Engineer: How does a small protein cover a largely oily site that spreads over helices and an exposed strand edge, while still satisfying the polar groups there? The target is a TPM domain-containing protein from Leptospira, and the binder is a 70-residue minibinder.

Target: MSESTSRFSRFLTHLSASVTEFLVTPLGHAFEFNLLGKYFKKEDLKRIGEIVSESENLHRGEIRVAIETKLPLSQIWSGKSARDRALEMFSFLKIWDTEENTGILVYLLLAERKIVILADRGIYGKIGQRQLDEIAREIGEGFKTSEHRKSLAEGIRKLTEELRKHFPAGEKNPNELPDDPYLA

Starting binder: MEEKEIILSEKQKEMFIDNVGLDPDDYELTLFKVKKDKNGGTILIRFYNKKTKEILFARVKHTKEDLAGL

This is the structural model for those sequences.
């Protein structure tokens, strides 16, 4: 398939994620939709923040979840990947700003059902990118079901298990990054 | 102002319907039209509900850069 055809299909995916309002004819009523609400209720997002907070009591890693509905459409035409965007988000959210270089970003691009996990240098010394990619893949597989919060929570628990092995909590375990999901 | 109707594949229509929160078994995507000029544009999408016979419109404004590949 040509690059232009694939890029157009990707454009449609992100365009569909930008649709938030409908006008019903002939009655003239409007109603709203957003893709974030399809995947996560407000209480789900609160629960994810609690799970991150609970996880960080067990290890010295700093987990940050970022959820983005779609990319800006202009970036689809320039070929920006989900990984490219996750790297930008890593920088923007200052995931690098931890004393031991133990920040971890769990980035979700909902329009594509794609998850990218990026970690700082302290983590990569003990946990390889391949292992992080497998956790991300498992979250994404769970997004094919209706249990989206559960799938993300399970991925965080798997991360927690790996972090406890290599970076167990000590007496001093300051929280260096916000625990609540960032919504882009 | 340039106007252009774009024909989507059936797979693209189903994906689009699902992603906007509608059931592909109940809805058809019946129009996908781009209206643009040098400053940007609007994409108009029309959905038909096969069960209720209702028509839904979604209209999304975009920048010139957003529409550059169309």
């Amino acid at each position: 398939m040509s690059e232009s055809t694939s890029r157009f299909s990707r454009f449609l995916t992100h365009l569909s994620a930008s649709v938030t309002e409908f006008l019903v004819t002939p009655l003239g009523h409007a109603f709203e939709f957003n893709l974030l609400g399809k995947y996560f209720k407000k209480e789900d997002l609160k629960r994810i923040g609690e799970i991150v907070s609970e996880s960080e009591n067990l290890h010295r890693g700093e987990i940050r979840v970022a959820i983005e509905t779609k990319l800006p459409l202009s970036q689809i035409w320039s070929g920006k990947s989900a990984r490219d965007r996750a790297l930008e988000m890593f920088s923007f959210l200052k995931i690098w700003d931890t004393e031991e270089n133990t920040g971890i970003l769990v980035y979700l691009l909902l329009a594509e059902r794609k998850i990218v996990i990026l970690a700082d240098r302290g983590i990569y010394g003990k946990i390889g990118q391949r292992q992080l990619d497998e956790i991300a893949r498992e979250i994404g597989e769970g997004f094919k079901t209706s249990e989206h919060r559960k799938s993300l929570a399970e991925g965080i628990r798997k991360l927690t298990e790996e972090l406890r092995k290599h970076f167990p909590a000590g007496e001093k375990n300051p929280n260096e990054l916000p625990d609540d999901p960032y919504l882009a | 102002m340039e106007e252009k109707e774009i024909i989507l594949s059936e797979k693209q229509k189903e994906m689009f319907i699902d992603n906007v929160g509608l059931d592909p078994d109940d809805y058809e995507l019946t129009l996908f039209k781009v209206k643009k000029d040098k400053n940007g544009g609007t994409i108009l999408i029309r959905f038909y509900n096969k069960k209720t016979k209702e028509i839904l419109f979604a209209r999304v404004k975009h920048t010139k850069e957003d529409l550059a590949g169309l």

Analyst: Every structure and shift in binding here is computed, not measured. At the start, the binder's first helix lies against target Leu12, Leu15 and Ser16. Its fourth strand pairs with the backbone of target Leu23 and Thr25, and its tail reaches target Trp77. Each design is compared with the incumbent, the best so far.

Engineer: What do M15H, F32Y and L56M do to the binder?

Analyst: Predicted binding is weaker, so the starting design stays. Binder Met56 and Tyr32 keep their predecessors' partners, but His15 in the first helix gives up target Leu12 while hydrogen bonding to the backbone of target Ala111. Poorer nonpolar coverage may be the cost, though no change is isolated.

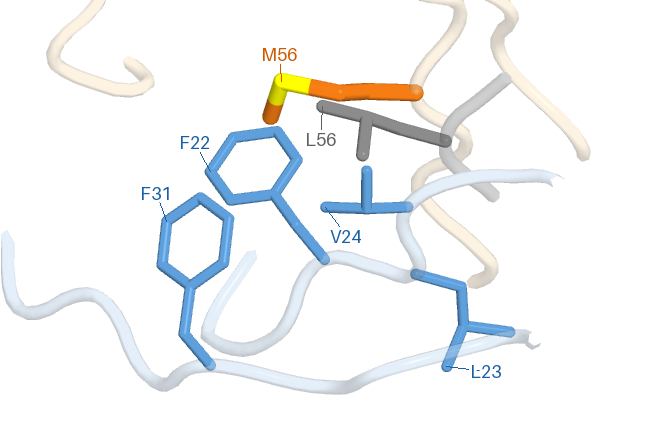
L56M beside target Phe22, Val24 and Phe31, with the old side chain gray, the new one orange and target residues blue. Each close-up shows one of several predicted models, with close polar atoms joined by dashes; some don't hold up in repeat predictions, and the text doesn't count them.

Engineer: And E10K, F57K and G69H?

Analyst: This design ranks higher and becomes the incumbent. In the binder's tail, His69 rests against target Trp77, which glycine only grazed. Binder position 10 has no lasting contact either way, and position 57 keeps its backbone bond to target Leu23. Covering the tryptophan could help, but the credit cannot be divided.

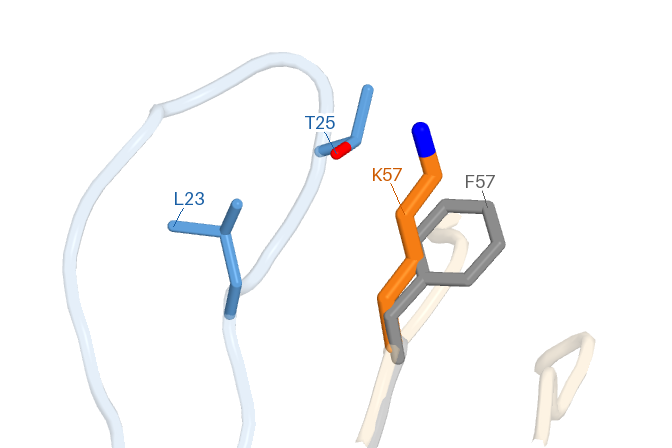
F57K near target Leu23 and Thr25.

Engineer: What if K57E reverses that charge?

Analyst: Predicted binding is about the same, and Lys57 stays. Either residue bonds to target Leu23 through the main chain, which probably explains the indifference to charge.

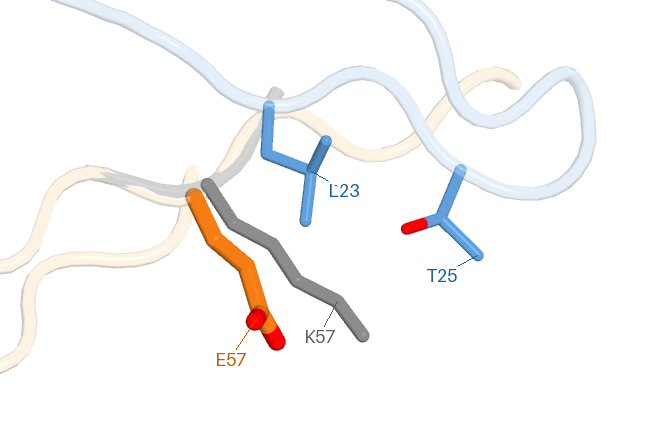
K57E near target Leu23 and Thr25.

Engineer: How about A68M, in the second helix?

Analyst: It ranks level with the incumbent and is not kept. Methionine lies against target Trp77, where alanine hardly reached, but the added contact brings no evident benefit.

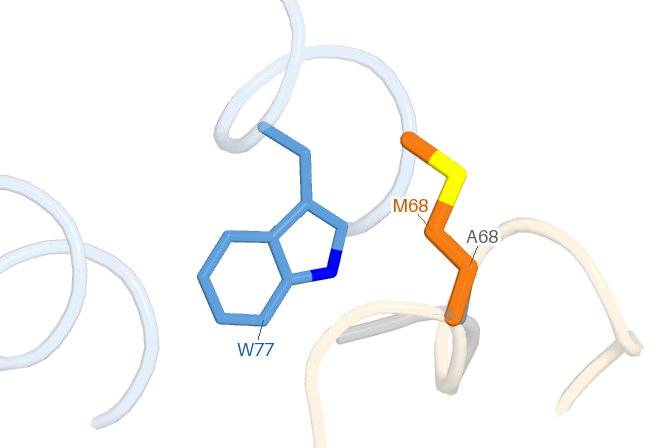
A68M beside target Trp77.

Engineer: What comes of L8F, F16S and E54T?

Analyst: A large predicted loss. Binder Phe16, in the first helix, spans target Leu12, Leu15, Ser16 and Val19, whereas serine reaches only Leu12, probably leaving a hollow. Binder position 8 also loses target Phe8, and position 54 loses target Val24, so the blame may be shared.

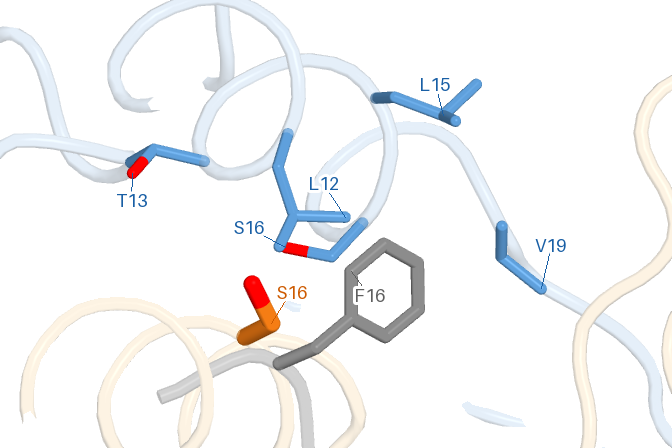
F16S among target Leu12, Leu15, Ser16 and Val19.

Engineer: And F47V, V60L and E65Q?

Analyst: The ranking is essentially unchanged, so the incumbent stands. Binder Val47 still meets target Phe22, and Leu60 trades target Ser18 for Leu15 while keeping Val19. Both strand positions remain nonpolar, which may be enough. Binder position 65 stays at the fringe.

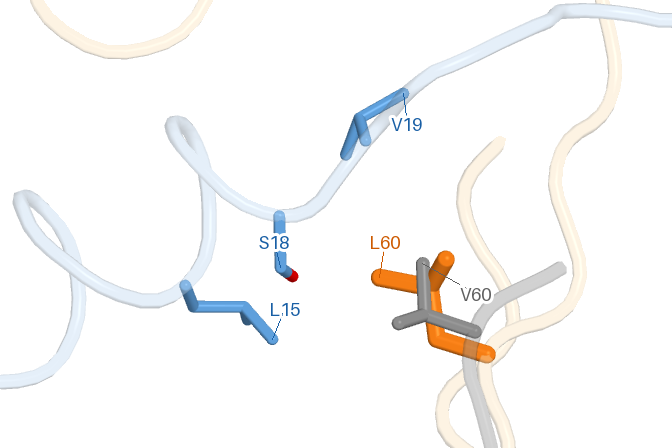
V60L beside target Leu15, Ser18 and Val19.

Engineer: What happens with K57R, D66H and H69F?

Analyst: They are predicted to destabilize the complex greatly. Binder Asp66, in the second helix, makes hydrogen bonds with target Ser74 and Trp77; histidine keeps only the contact with target Leu73. Binder Arg57 shifts its backbone pairing to target Val24. Binder Phe69 adds target Arg7, Phe11 and Ile76, so wider contact apparently fails to offset the disruption.

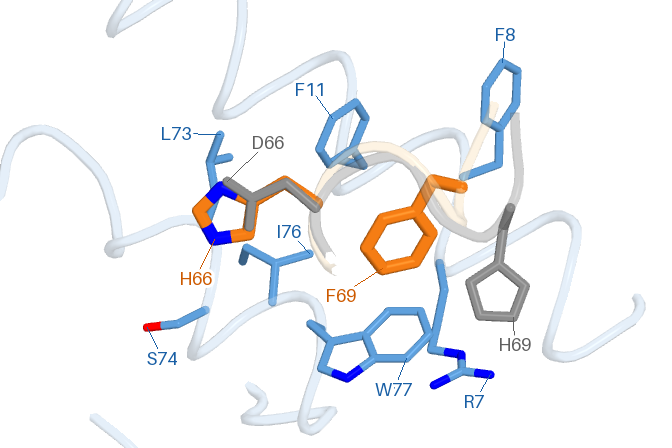
D66H and H69F near target Phe11, Leu73, Ser74 and Trp77, with the old binder laid onto the new pose.

Engineer: And H69E alone?

Analyst: There is no clear predicted gain or loss, and His69 stays. Glutamate also leans on target Trp77, suggesting that this contact does not require a ring.

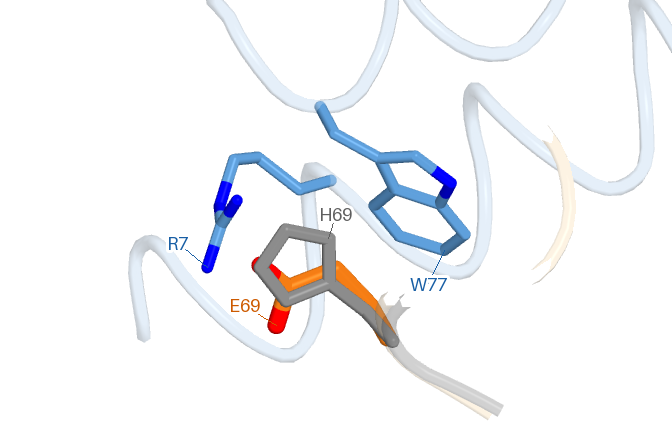
H69E near target Arg7 and Trp77.

Engineer: What about G21F, in the loop after the first helix?

Analyst: The design is predicted to bind more tightly and takes over as incumbent. Glycine only brushed target Phe33, while phenylalanine settles against target Phe33, Leu35 and Lys38. Several binder contacts with target Phe22 drop away, but this change stands alone, and the gain likely comes from burying a nonpolar patch that glycine left open.

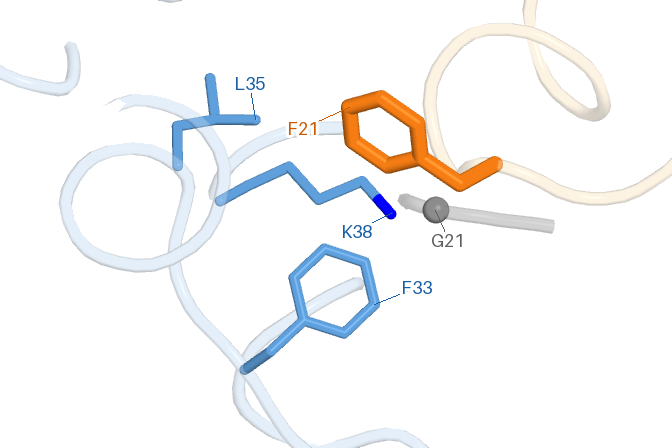
G21F beside target Phe33, Leu35 and Lys38.

Engineer: How do F16W, L56V and A58I fare?

Analyst: They rank far lower. Binder Trp16 keeps most of phenylalanine's partners, though it now meets target Leu12 through a hydrogen bond to its backbone. On the fourth strand, Val56 nearly loses the target, and Ile58 exchanges target Phe22 and Leu23 for Val19. Crowding at the helix or loosening at the strand could be responsible.

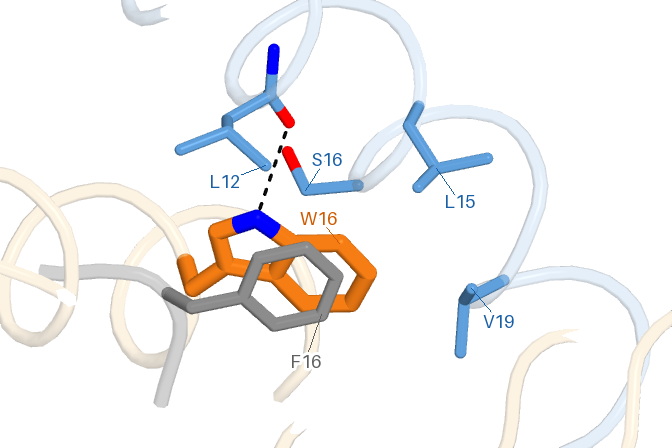
F16W among target Leu12, Leu15, Ser16 and Val19.

Engineer: And F16W with F32Y and H69Y?

Analyst: Predicted binding is again much weaker. Binder Tyr69 retains target Trp77, but Tyr32, on the second strand, loses target Leu12 and Leu15. Tyrosine kept those contacts earlier, when the binder had Phe16, so the bulkier tryptophan may be displacing it.

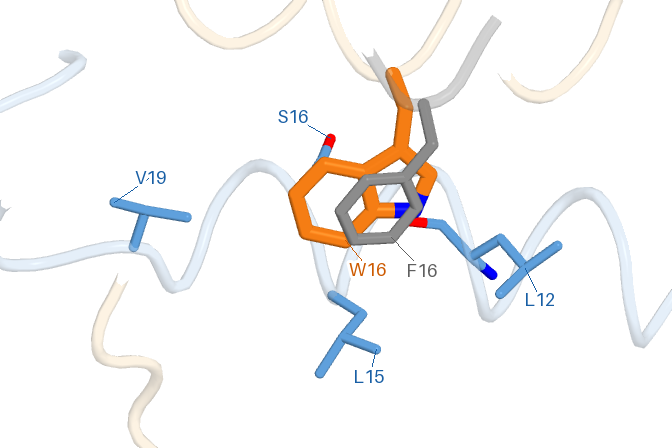
F16W beside target Leu12, Leu15, Ser16 and Val19.

Engineer: What of F16L, I43T and L70H?

Analyst: The predicted loss is large. Binder Leu16 reaches only target Leu12, and His70 keeps target Trp77 but lets go of Phe11. Binder Thr43 still touches target Leu15. The target's oily helix face seems less well covered by these smaller or more polar groups.

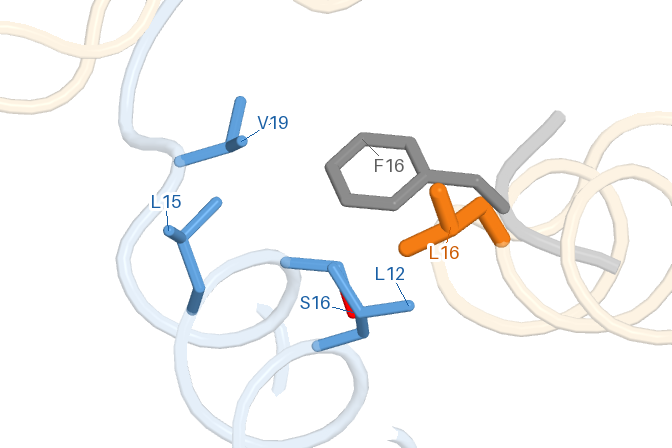
F16L among target Leu12, Leu15, Ser16 and Val19.

Engineer: And K57L, V60R and E65N?

Analyst: This design is predicted to bind more weakly. Binder Leu57 preserves the backbone pairing and Asn65 remains peripheral, but Arg60 loses target Val19 while keeping Phe22. A charge in that nonpolar spot is a plausible cause.

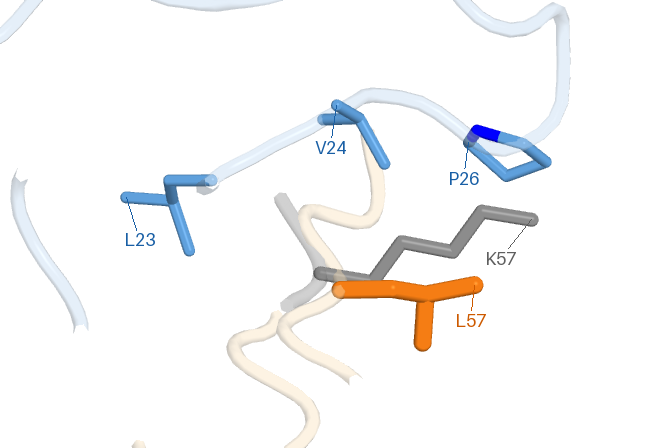
K57L near target Leu23, Val24 and Pro26.

Engineer: What follows from I43R, I45L and D66R?

Analyst: The design ranks far lower. No reliable bound arrangement emerges, so its contacts are unknown. Binder Ile43 had lain against target Leu15, and Asp66 had bonded to the backbone of target Leu73 and Ser74. A long, positive arginine may suit neither setting.

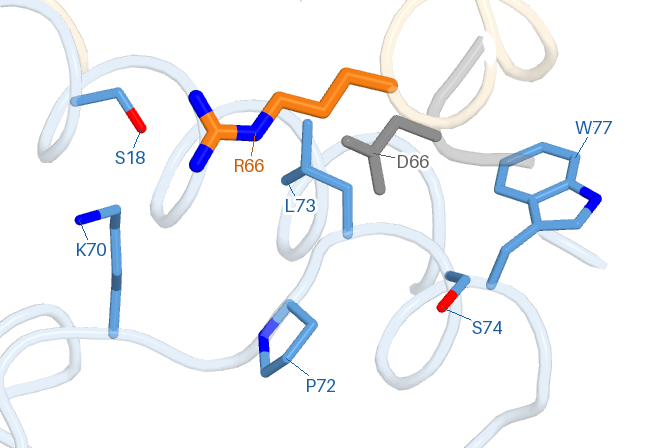
D66R with target Leu73, Ser74 and Trp77.

Engineer: And H69V by itself?

Analyst: It is predicted to destabilize the complex markedly. Valine touches target Phe11 as well as Trp77, yet binder Asp66 loses its backbone hydrogen bond to that tryptophan, and binder Leu70 loses contact with it too. Since glutamate was tolerated, valine's branching close to the backbone may distort the tail.

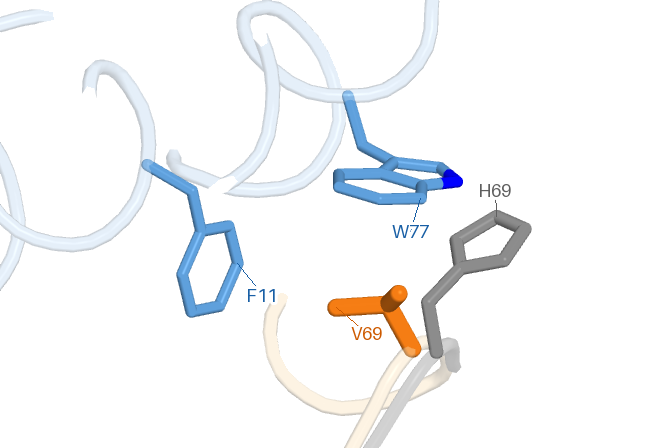
H69V beside target Phe11 and Trp77.

Engineer: What about Q12E, H62L and T63P?

Analyst: Predicted binding is stronger, and all three are carried forward. Their own contacts do not explain it: binder position 12 still meets target Phe8 and Leu12, position 62 still meets target Leu73, and position 63 has no stable partner. Elsewhere, binder Asp18 gains a salt bridge to target Arg113, and binder Val20 gains target Phe22 and Phe33, so the effect may be indirect.

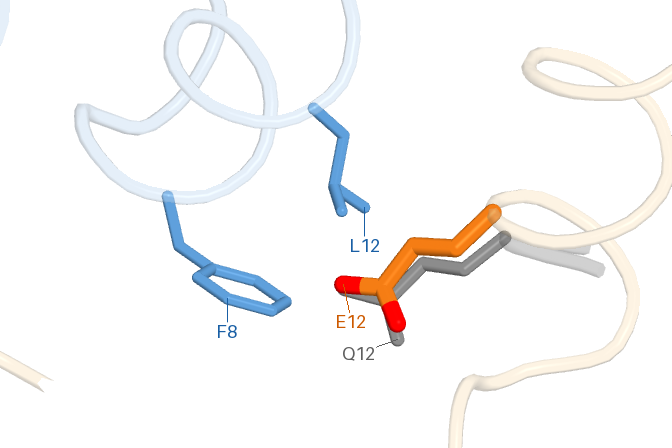
Q12E beside target Phe8 and Leu12.

Engineer: And F21G, E54K and L56I?

Analyst: They bring a large predicted loss, and the incumbent holds. Binder Phe21 had covered target Phe33, Leu35, Lys38 and Tyr39; glycine merely skims Phe33. Binder Lys54 keeps target Val24, while Ile56 loses it. Removing the ring is the likeliest cause, given the gain from adding it alone.

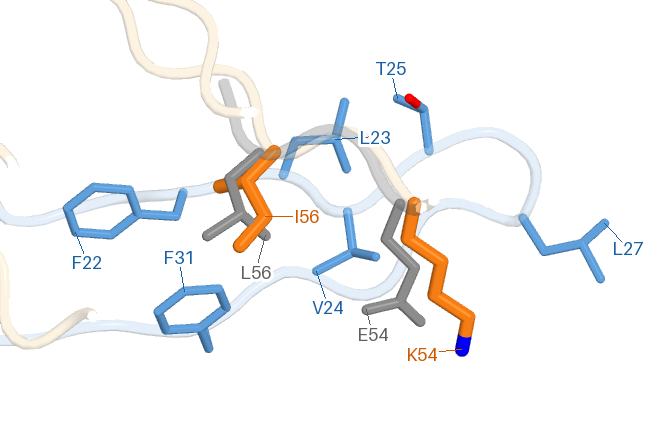
L56I and E54K near target Phe22, Val24 and Phe31.

Engineer: Which design is best overall?

Analyst: The one carrying E10K, Q12E, G21F, F57K, H62L, T63P and G69H. It ranks far higher than the start, and its interface is predicted with confidence.

Final binder: MEEKEIILSKKEKEMFIDNVFLDPDDYELTLFKVKKDKNGGTILIRFYNKKTKEILKARVKLPKEDLAHL

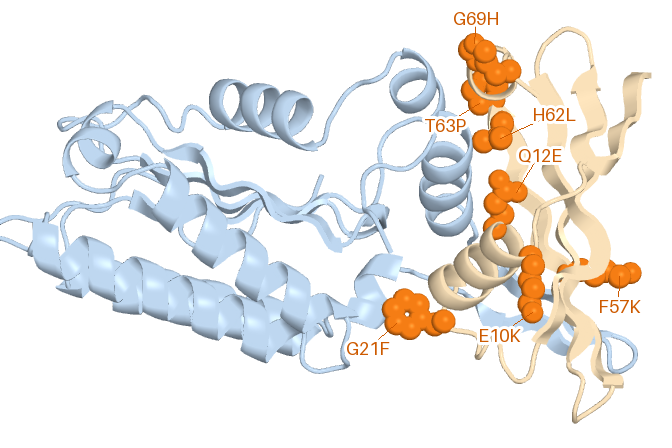
The final complex, with the target pale blue, the binder pale orange and side chains that differ from the start as orange spheres.

Engineer: So what does this target want from a binder?

Analyst: The predictions favor well-fitted nonpolar side chains. The clearest case is phenylalanine at binder position 21, over target Phe33 and Leu35. Against target Leu12 and Leu15, they favor binder Phe16, supported by Phe32 and Ile43. Every design with a smaller or larger residue at 16 ranks far lower, though always with other changes present.

Along the target's strand edge, they favor backbone pairing through binder positions 55 and 57, with nonpolar residues at 56, 58 and 60; either charge serves at 57. Around target Leu73 and Trp77, they favor binder Asp66 for hydrogen bonding, Leu70 for coverage, and histidine or glutamate at 69.

They disfavor glycine at binder position 21, valine at 69 and, less certainly, arginine at 43, 60 or 66. Extra contact appears to be worth little if it dislodges a neighbor from the target.